Single changes to a minibinder against acireductone dioxygenase

The target is the Fe(2+)-requiring acireductone dioxygenase from Strongyloidea.

Target sequence: MTSRAYFMGPVHDQRDDCQLVPNRDATTVDLANISVEISTIEMDPKWEDHLDNLVSVYDMNHRDEIHISRASMPDFDEKAKIFFEEHLHRDPEIRFVKSGTGFFDVRSKDDEWIRIPVKRGDFVYLPAGIYHRFTTDWDVSDLIHCL

Starting binder sequence: MKEELIKEIKRLAEIAEKLYESMSPEEKEANRFRVIVDPNGDNITFVKGPEGRVRSPQNDPDITEEEFLEEILKAIKEYLEKNGYKY

Modelled complex:
């Protein structure tokens, strides 16, 4: 699987692509070294079955739906700060993008930021205890995460 | 024991959140250390503050879950003590 992820360059605005010039791809080996997994499912009418099959290999017992926009989140500005502050969770994070686009940033083995662009149909697994952050990009007005 | 560590983390995280919520906008920016515990579960979200990261599976792949929880608890205690709160 060829990763769409890349090592980040300078950040002037978190919603920009923030690519190095020239771009430096992050490989599937780079992601495997930190146990980060990225998949894409076919968004046909049976996409929920495809998602159920995909997540069945993970020991998850909870599924939520999160709408990320000013309209859907009463404390959006505060939550957006938390999402983009470098943080970790005790439990693994599984996210599936139902609609919209955004970025998951993760630390590489050498402590460099890898940016993972995500869009409708994409699935991201982040292991417990890995430092990461999330941001919307400029194109999204309403992003829906599942899981 | 993990269960005892999780209980103490939950207790101190609640105190730390009340401290954070009482801060002015300027204080919040300077003290962006947050620990959020899921009310219905044991999931813990640890936001790295200006003091840096805790020891975790990312920077120490041999760390046990108990050691990881101890590092989180230590960070909360240091934060509360630095801000003059007893626990």
């Amino acid at each position: 699987m060829t990763s769409r992820a890349y090592f980040m360059g300078p950040v002037h605005d978190q919603r920009d692509d923030c690519q190095l010039v020239p771009n430096r791809d992050a490989t599937t080996v780079d992601l495997a070294n930190i146990s980060v997994e990225i998949s894409t499912i076919e968004m046909d009418p049976k996409w929920e079955d495809h998602l159920d099959n995909l997540v069945s290999v993970y020991d998850m017992n909870h599924r939520d739906e999160i709408h990320i926009s000013r309209a859907s989140m009463p404390d959006f500005d505060e939550k957006a700060k938390i999402f983009f502050e470098e943080h970790l969770h005790r439990d693994p994070e599984i996210r599936f993008v139902k609609s919209g686009t955004g970025f998951f940033d993760v630390r590489s083995k050498d402590d460099e930021w890898i940016r993972i662009p995500v869009k409708r149909g994409d699935f991201v697994y982040l292991p417990a205890g890995i430092y990461h952050r999330f941001t919307t990009d400029w194109d999204v007005s309403d992003l829906i995460h599942c899981l | 024991m993990k269960e005892e560590l999780i209980k103490e983390i939950k207790r101190l995280a609640e105190i730390a959140e009340k401290l954070y919520e009482s801060m002015s906008p300027e204080e919040k920016e300077a003290n962006r250390f947050r620990v959020i515990v899921d009310p219905n579960g044991d999931n813990i979200t640890f936001v790295k503050g200006p003091e840096g990261r805790v020891r975790s599976p990312q920077n120490d792949p041999d760390i046990t879950e108990e050691e990881f929880l101890e590092e989180i608890l230590k960070a909360i205690k240091e934060y509360l003590e630095k801000n003059g709160y007893k626990y």

All structures and effects described here come from computation, and none has been confirmed by experiment.

Design 1. The change K48R leaves predicted affinity about level with that of the starting binder, which serves as the reference until a design improves on it. In a binder loop, K48 packs against target E86 and pairs with it through the backbone. Arginine keeps this arrangement, reaches target Y131 and forms salt bridges with target E86 and D111. It also approaches the positive target R107, while binder V47 and Q58 lose packing, and these costs may cancel the gains.

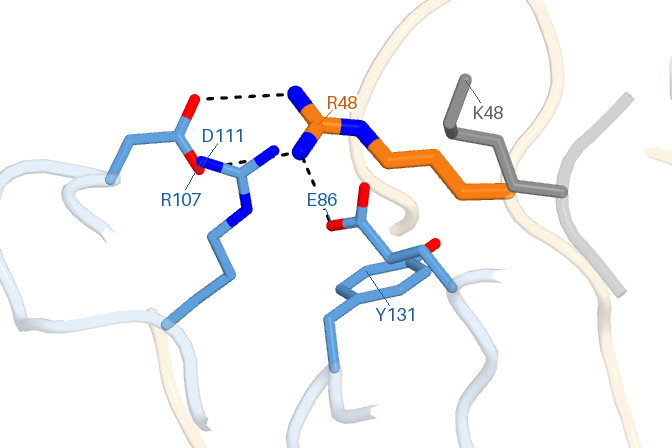
K48R near target E86, R107, D111 and Y131, with the old side chain in gray, the new one in orange and target residues in blue. Dashes in these pictures mark polar contacts in a single prediction; the description keeps to bonds found in a majority of the models.

Design 2. With V54Y, predicted affinity falls. The backbone of binder loop residue V54 hydrogen-bonds to target Y131 in the reference. The tyrosine variant yields no reliable pose, so its contacts cannot be read. One possibility is that the large ring does not fit where the loop lies against the target.

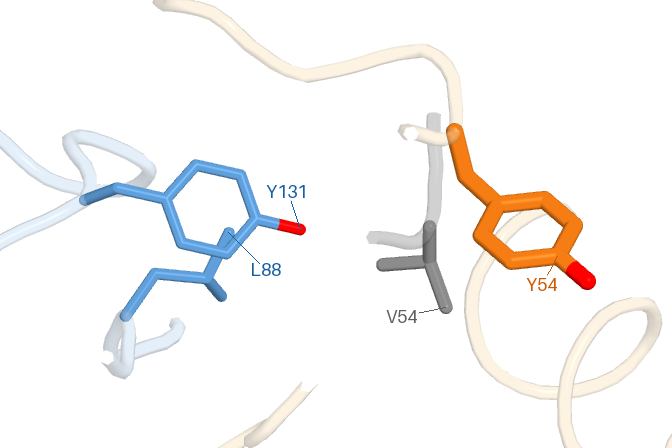
V54Y with target L88 and Y131.

Design 3. Predicted affinity is essentially unchanged by I6V. This position in the binder's first helix only grazes target R90, whether it holds isoleucine or valine, so the lost methyl group appears to do little at the interface.

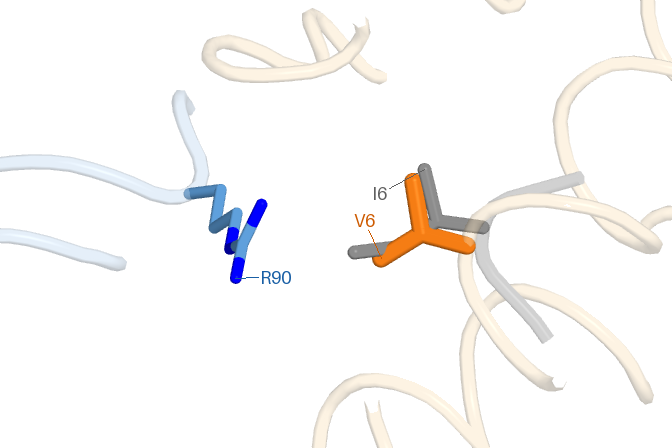
I6V with target R90.

Design 4. L69Y lowers predicted affinity. L69, in the binder's third helix, makes only marginal contact with target R90, whereas tyrosine packs against that arginine and hydrogen-bonds to it. The added contacts do not explain the decline. The bulkier ring may disturb how the helix sits against the rest of the binder.

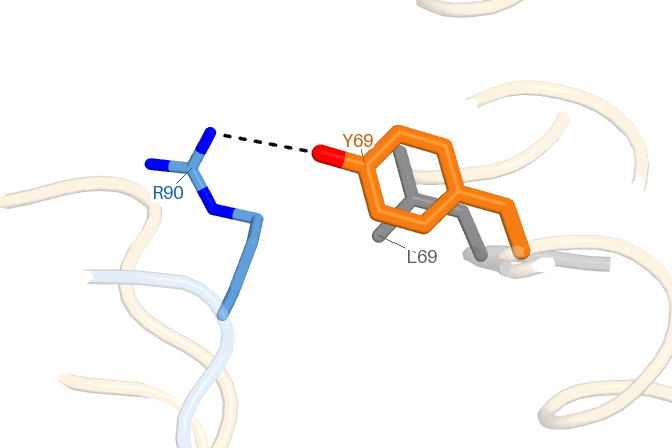
L69Y with target R90.

Design 5. Q58T has no clear effect on predicted affinity. In the reference, binder loop residue Q58 packs on target I130 and Y131 and hydrogen-bonds to the Y131 backbone. The shorter threonine gives up Y131 but stays against I130 and touches target I34. Nonpolar packing on these isoleucines plausibly makes up for the lost bond.

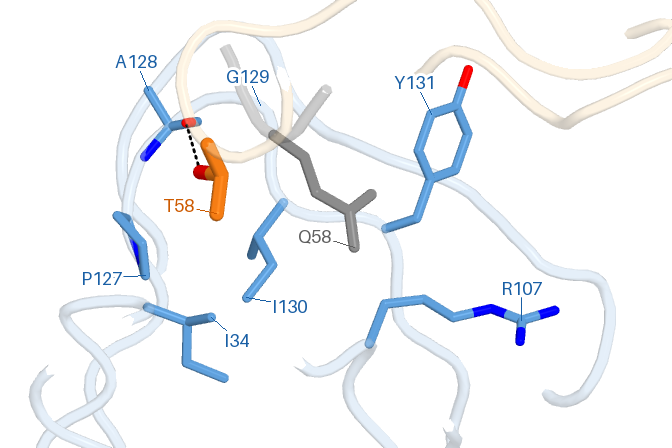
Q58T among target I34, P127, G129, I130 and Y131.

Design 6. After R32L, predicted affinity holds steady. Binder loop residue R32 forms a salt bridge with target E85 and packs against it. Leucine retains only the packing, and binder V47 loses its own contact with E85. The charge pair seems to be worth little, as is common for salt bridges exposed to water.

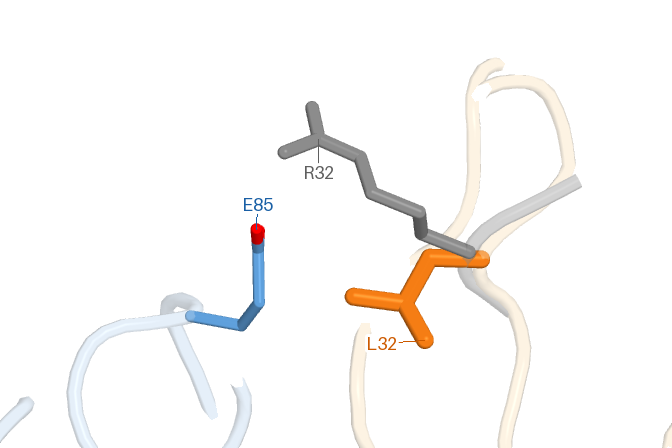
R32L with target E85.

Design 7. Predicted affinity drops with T45E. T45 lies in the binder's second strand, which pairs with the target strand containing H87, L88 and H89, and it hydrogen-bonds to H89. Glutamate packs on both histidines but lacks that bond, and binder N43 loses its hold on target D91. A short, neutral hydroxyl side chain probably suits this spot better than a long acid placed near the target's own acidic residues.

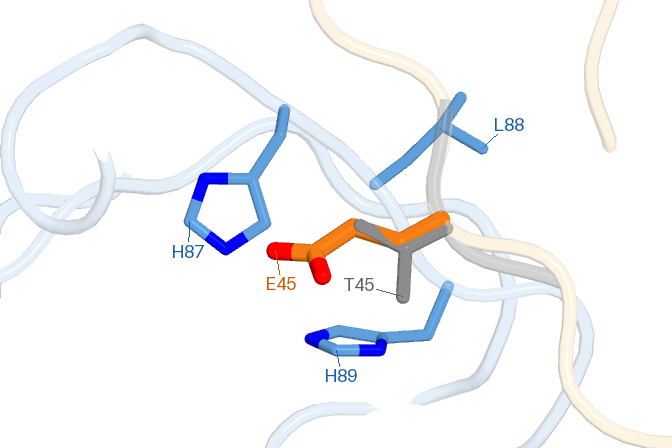
T45E with target H87, L88 and H89.

Design 8. Y20H makes little difference to predicted affinity. From the binder's first helix, Y20 hydrogen-bonds to target E78, while the shorter histidine makes no lasting contact with the target. This outlying bond appears dispensable.

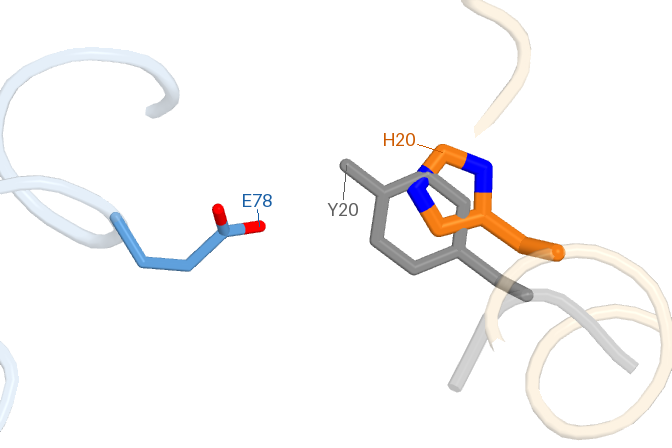
Y20H with target E78.

Design 9. The binder change R34I causes predicted affinity to fall. In the binder's first strand, arginine just brushes target I82, and isoleucine packs against it. However, binder N43 loses its contacts with target D91, and binder K48 loses its backbone bond to target E86. The new hydrophobic contact may come at the price of shifting the neighbouring strand, and it also removes a positive charge near an acidic surface.

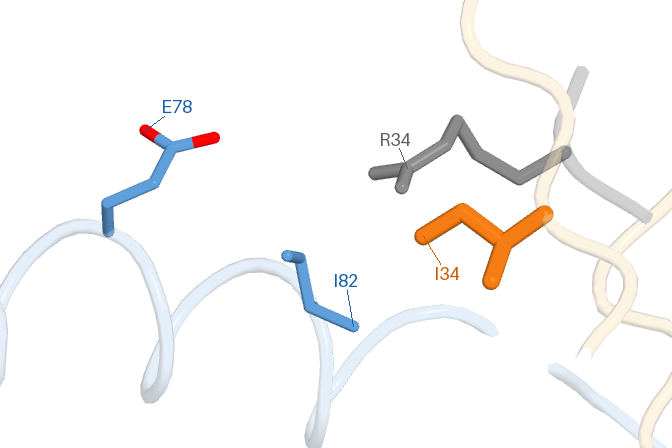
Binder R34I with target E78 and I82.

Design 10. Predicted affinity stays about the same with F46Y. In the binder's second strand, F46 packs on target L88 and forms a backbone hydrogen bond with it. Tyrosine preserves both and also touches target Y131. The ring seems to do the work, with the hydroxyl tolerated but bringing no evident benefit.

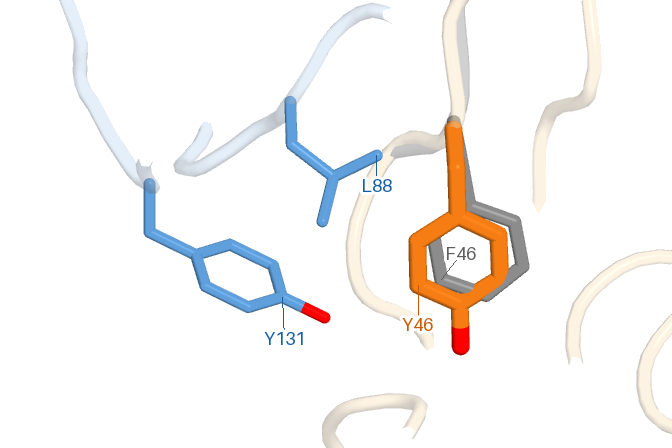
F46Y with target L88 and Y131.

Design 11. K48P raises predicted affinity, and this design becomes the reference. Proline, which has no backbone NH, gives up the lysine's hydrogen bond and packing with target E86 and rests against target Y131 instead. Arginine also reached Y131 without benefit, so that contact alone is unlikely to be the cause. Proline may stiffen the loop just past the binder's strand, while also keeping positive charge away from target R107.

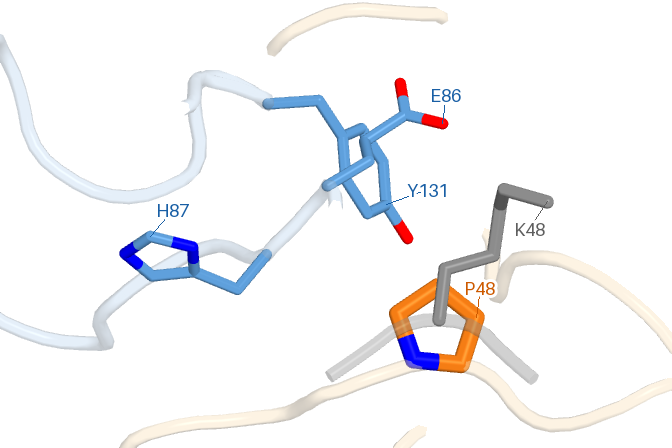
K48P with target E86, H87 and Y131.

Design 12. Against the new reference, L69A reduces predicted affinity. Alanine loses the leucine's faint contact with target R90, and both the salt bridge from binder E65 to R90 and the hydrogen bond from binder N43 to the R90 backbone disappear. Since the larger tyrosine also does worse, leucine may be the size needed to support the binder's structure around R90.

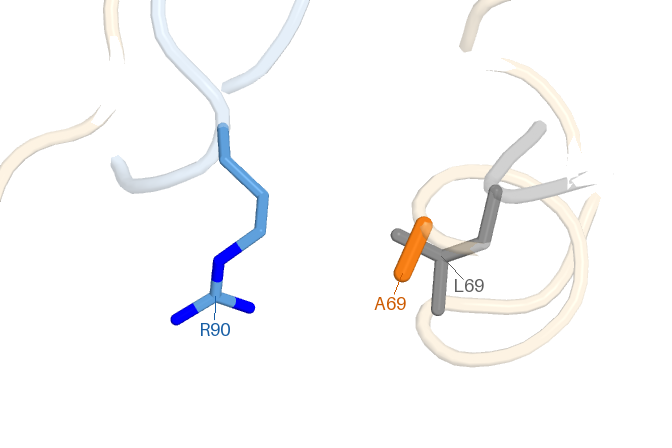
L69A with target R90.

Design 13. R32Q leaves predicted affinity much as it was. In the current reference, binder R32 only skims target E85, and glutamine does likewise. Together with the leucine variant, this suggests that the position needs no positive charge.

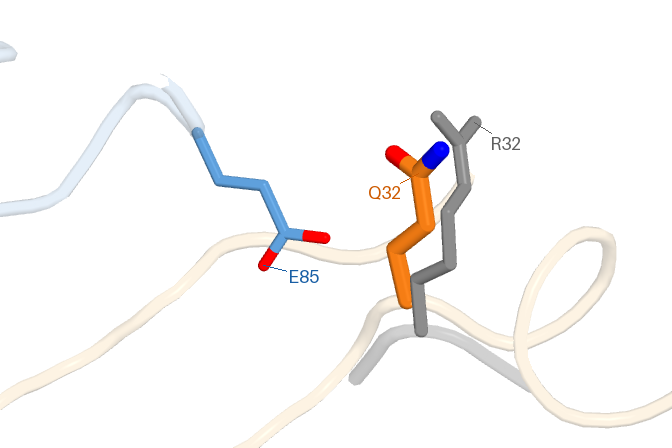
R32Q with target E85.

Design 14. Predicted affinity falls when the change is F46D. Aspartate loses the packing and backbone bond to target L88, and lies instead against target H87, close to the like charge of target E85. Binder N43 lets go of target R90 and D91, and a new salt bridge between binder R34 and E85 does not compensate. As phenylalanine and tyrosine both serve here, the strand pairing probably depends on a large ring covering L88.

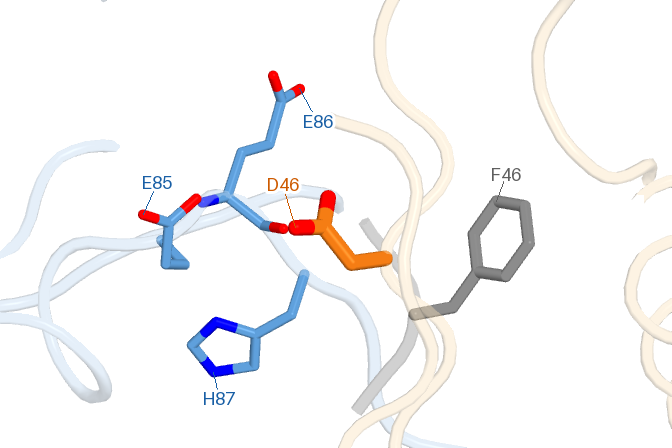
F46D with target E85, E86 and H87, the old binder being superimposed on the new pose.

Design 15. I6F produces no appreciable shift in predicted affinity. Phenylalanine, like isoleucine, stays at the fringe of target R90. Binder position 6 thus accepts both smaller and larger hydrophobic side chains without either strengthening the modelled interface.

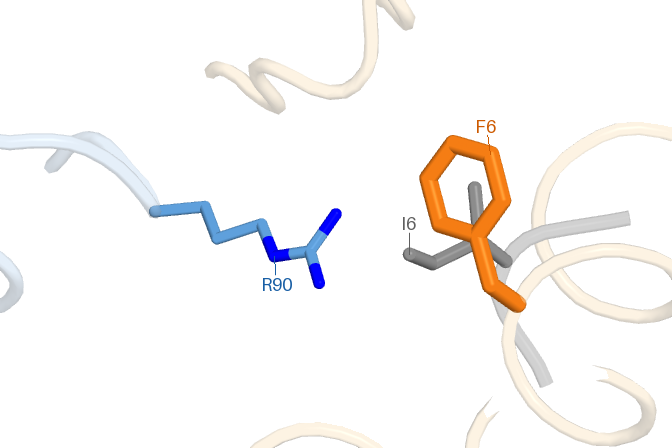
I6F with target R90.

Design 16. With I44K, predicted affinity declines. I44, in the binder's second strand, pairs with the backbone of target R90 and packs against that residue. Lysine keeps the backbone bond but not the packing, and the links from binder N43 and E65 to R90 are lost. A likely reading is that isoleucine offers a nonpolar support for the arginine's long side chain, whereas lysine brings a repelling charge.

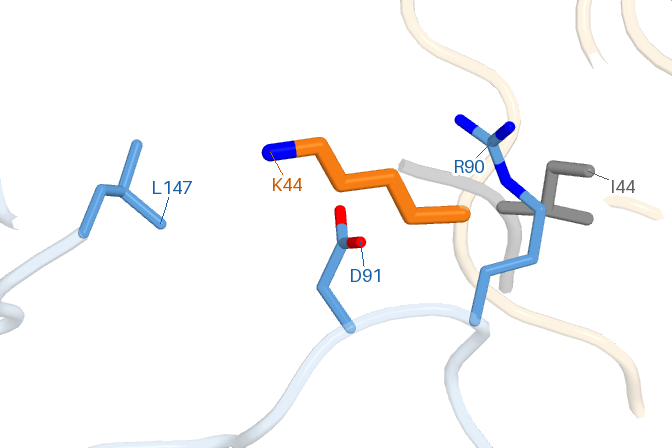
I44K with target R90, D91 and L147.

Design 17. S56G is neutral for predicted affinity. Binder loop residue S56 hydrogen-bonds to the backbone of target G129, and glycine has no stable contact there. Binder F46 gains packing on target Y131, which may offset the loss, or the serine bond may simply contribute little.

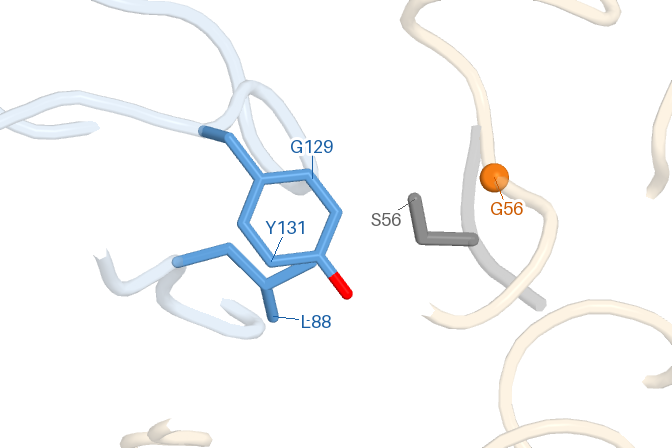
S56G with target L88, G129 and Y131.

Design 18. D60N makes predicted affinity rise sharply, and this design becomes the reference. Neither aspartate nor asparagine at this binder loop position is in sustained contact with the target, so the effect appears indirect. Nearby, binder S56 and Q58 now pack on target G129 in place of binder P57 and F68, and Q58 leaves target Y131 and hydrogen-bonds to the backbone of target I34. Removing the charge may let the loop settle more favorably or ease repulsion from acidic target residues, but the contacts do not establish why the gain is so large.

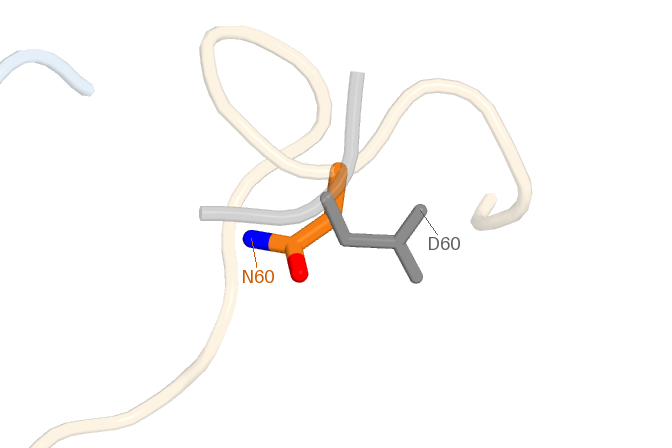
D60N, with no target residue near enough to be drawn.

The best design overall is design 18, which carries K48P and D60N. Its predicted affinity is far above that of the starting binder, and its interface is modelled with confidence.

Final binder sequence: MKEELIKEIKRLAEIAEKLYESMSPEEKEANRFRVIVDPNGDNITFVPGPEGRVRSPQNNPDITEEEFLEEILKAIKEYLEKNGYKY

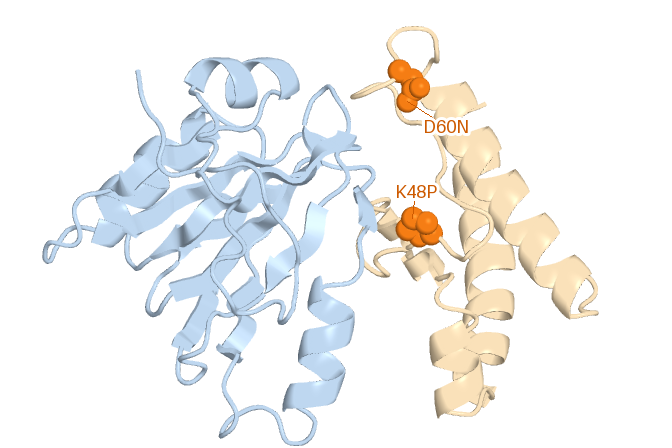
The final complex, with the target in pale blue, the binder in pale orange and the side chains that differ from the start as orange spheres.

The predictions favor a binder that lays a strand alongside target H87 to R90, with backbone bonds from binder positions 44 and 46 to target R90 and L88. Along this strand they prefer a nonpolar side chain such as isoleucine at 44, a small hydrogen-bonding threonine at 45 facing target H89, and an aromatic ring at 46 over target L88. Each of the charged replacements tried at these positions lowers predicted affinity. Around target R90, the favored arrangement has binder N43 bonding to the R90 and D91 backbone, E65 supplying a salt bridge, F68 adding packing and leucine, rather than alanine or tyrosine, at 69.

On the other side of the site, the predictions favor proline at binder position 48 against target Y131, and a neutral asparagine rather than aspartate at 60, in the loop that covers target P127 to Y131. Binder R53 pairs with target E86 and D111 in the final model, although no variant tests it. Tyrosine in place of binder V54 and isoleucine in place of binder R34 are disfavored, while positions 6, 20, 32, 56 and 58 tolerate the changes tried. Extra contacts alone are a poor guide to predicted affinity for this target: the favored changes preserve the central strand pairing and adjust the loops beside it.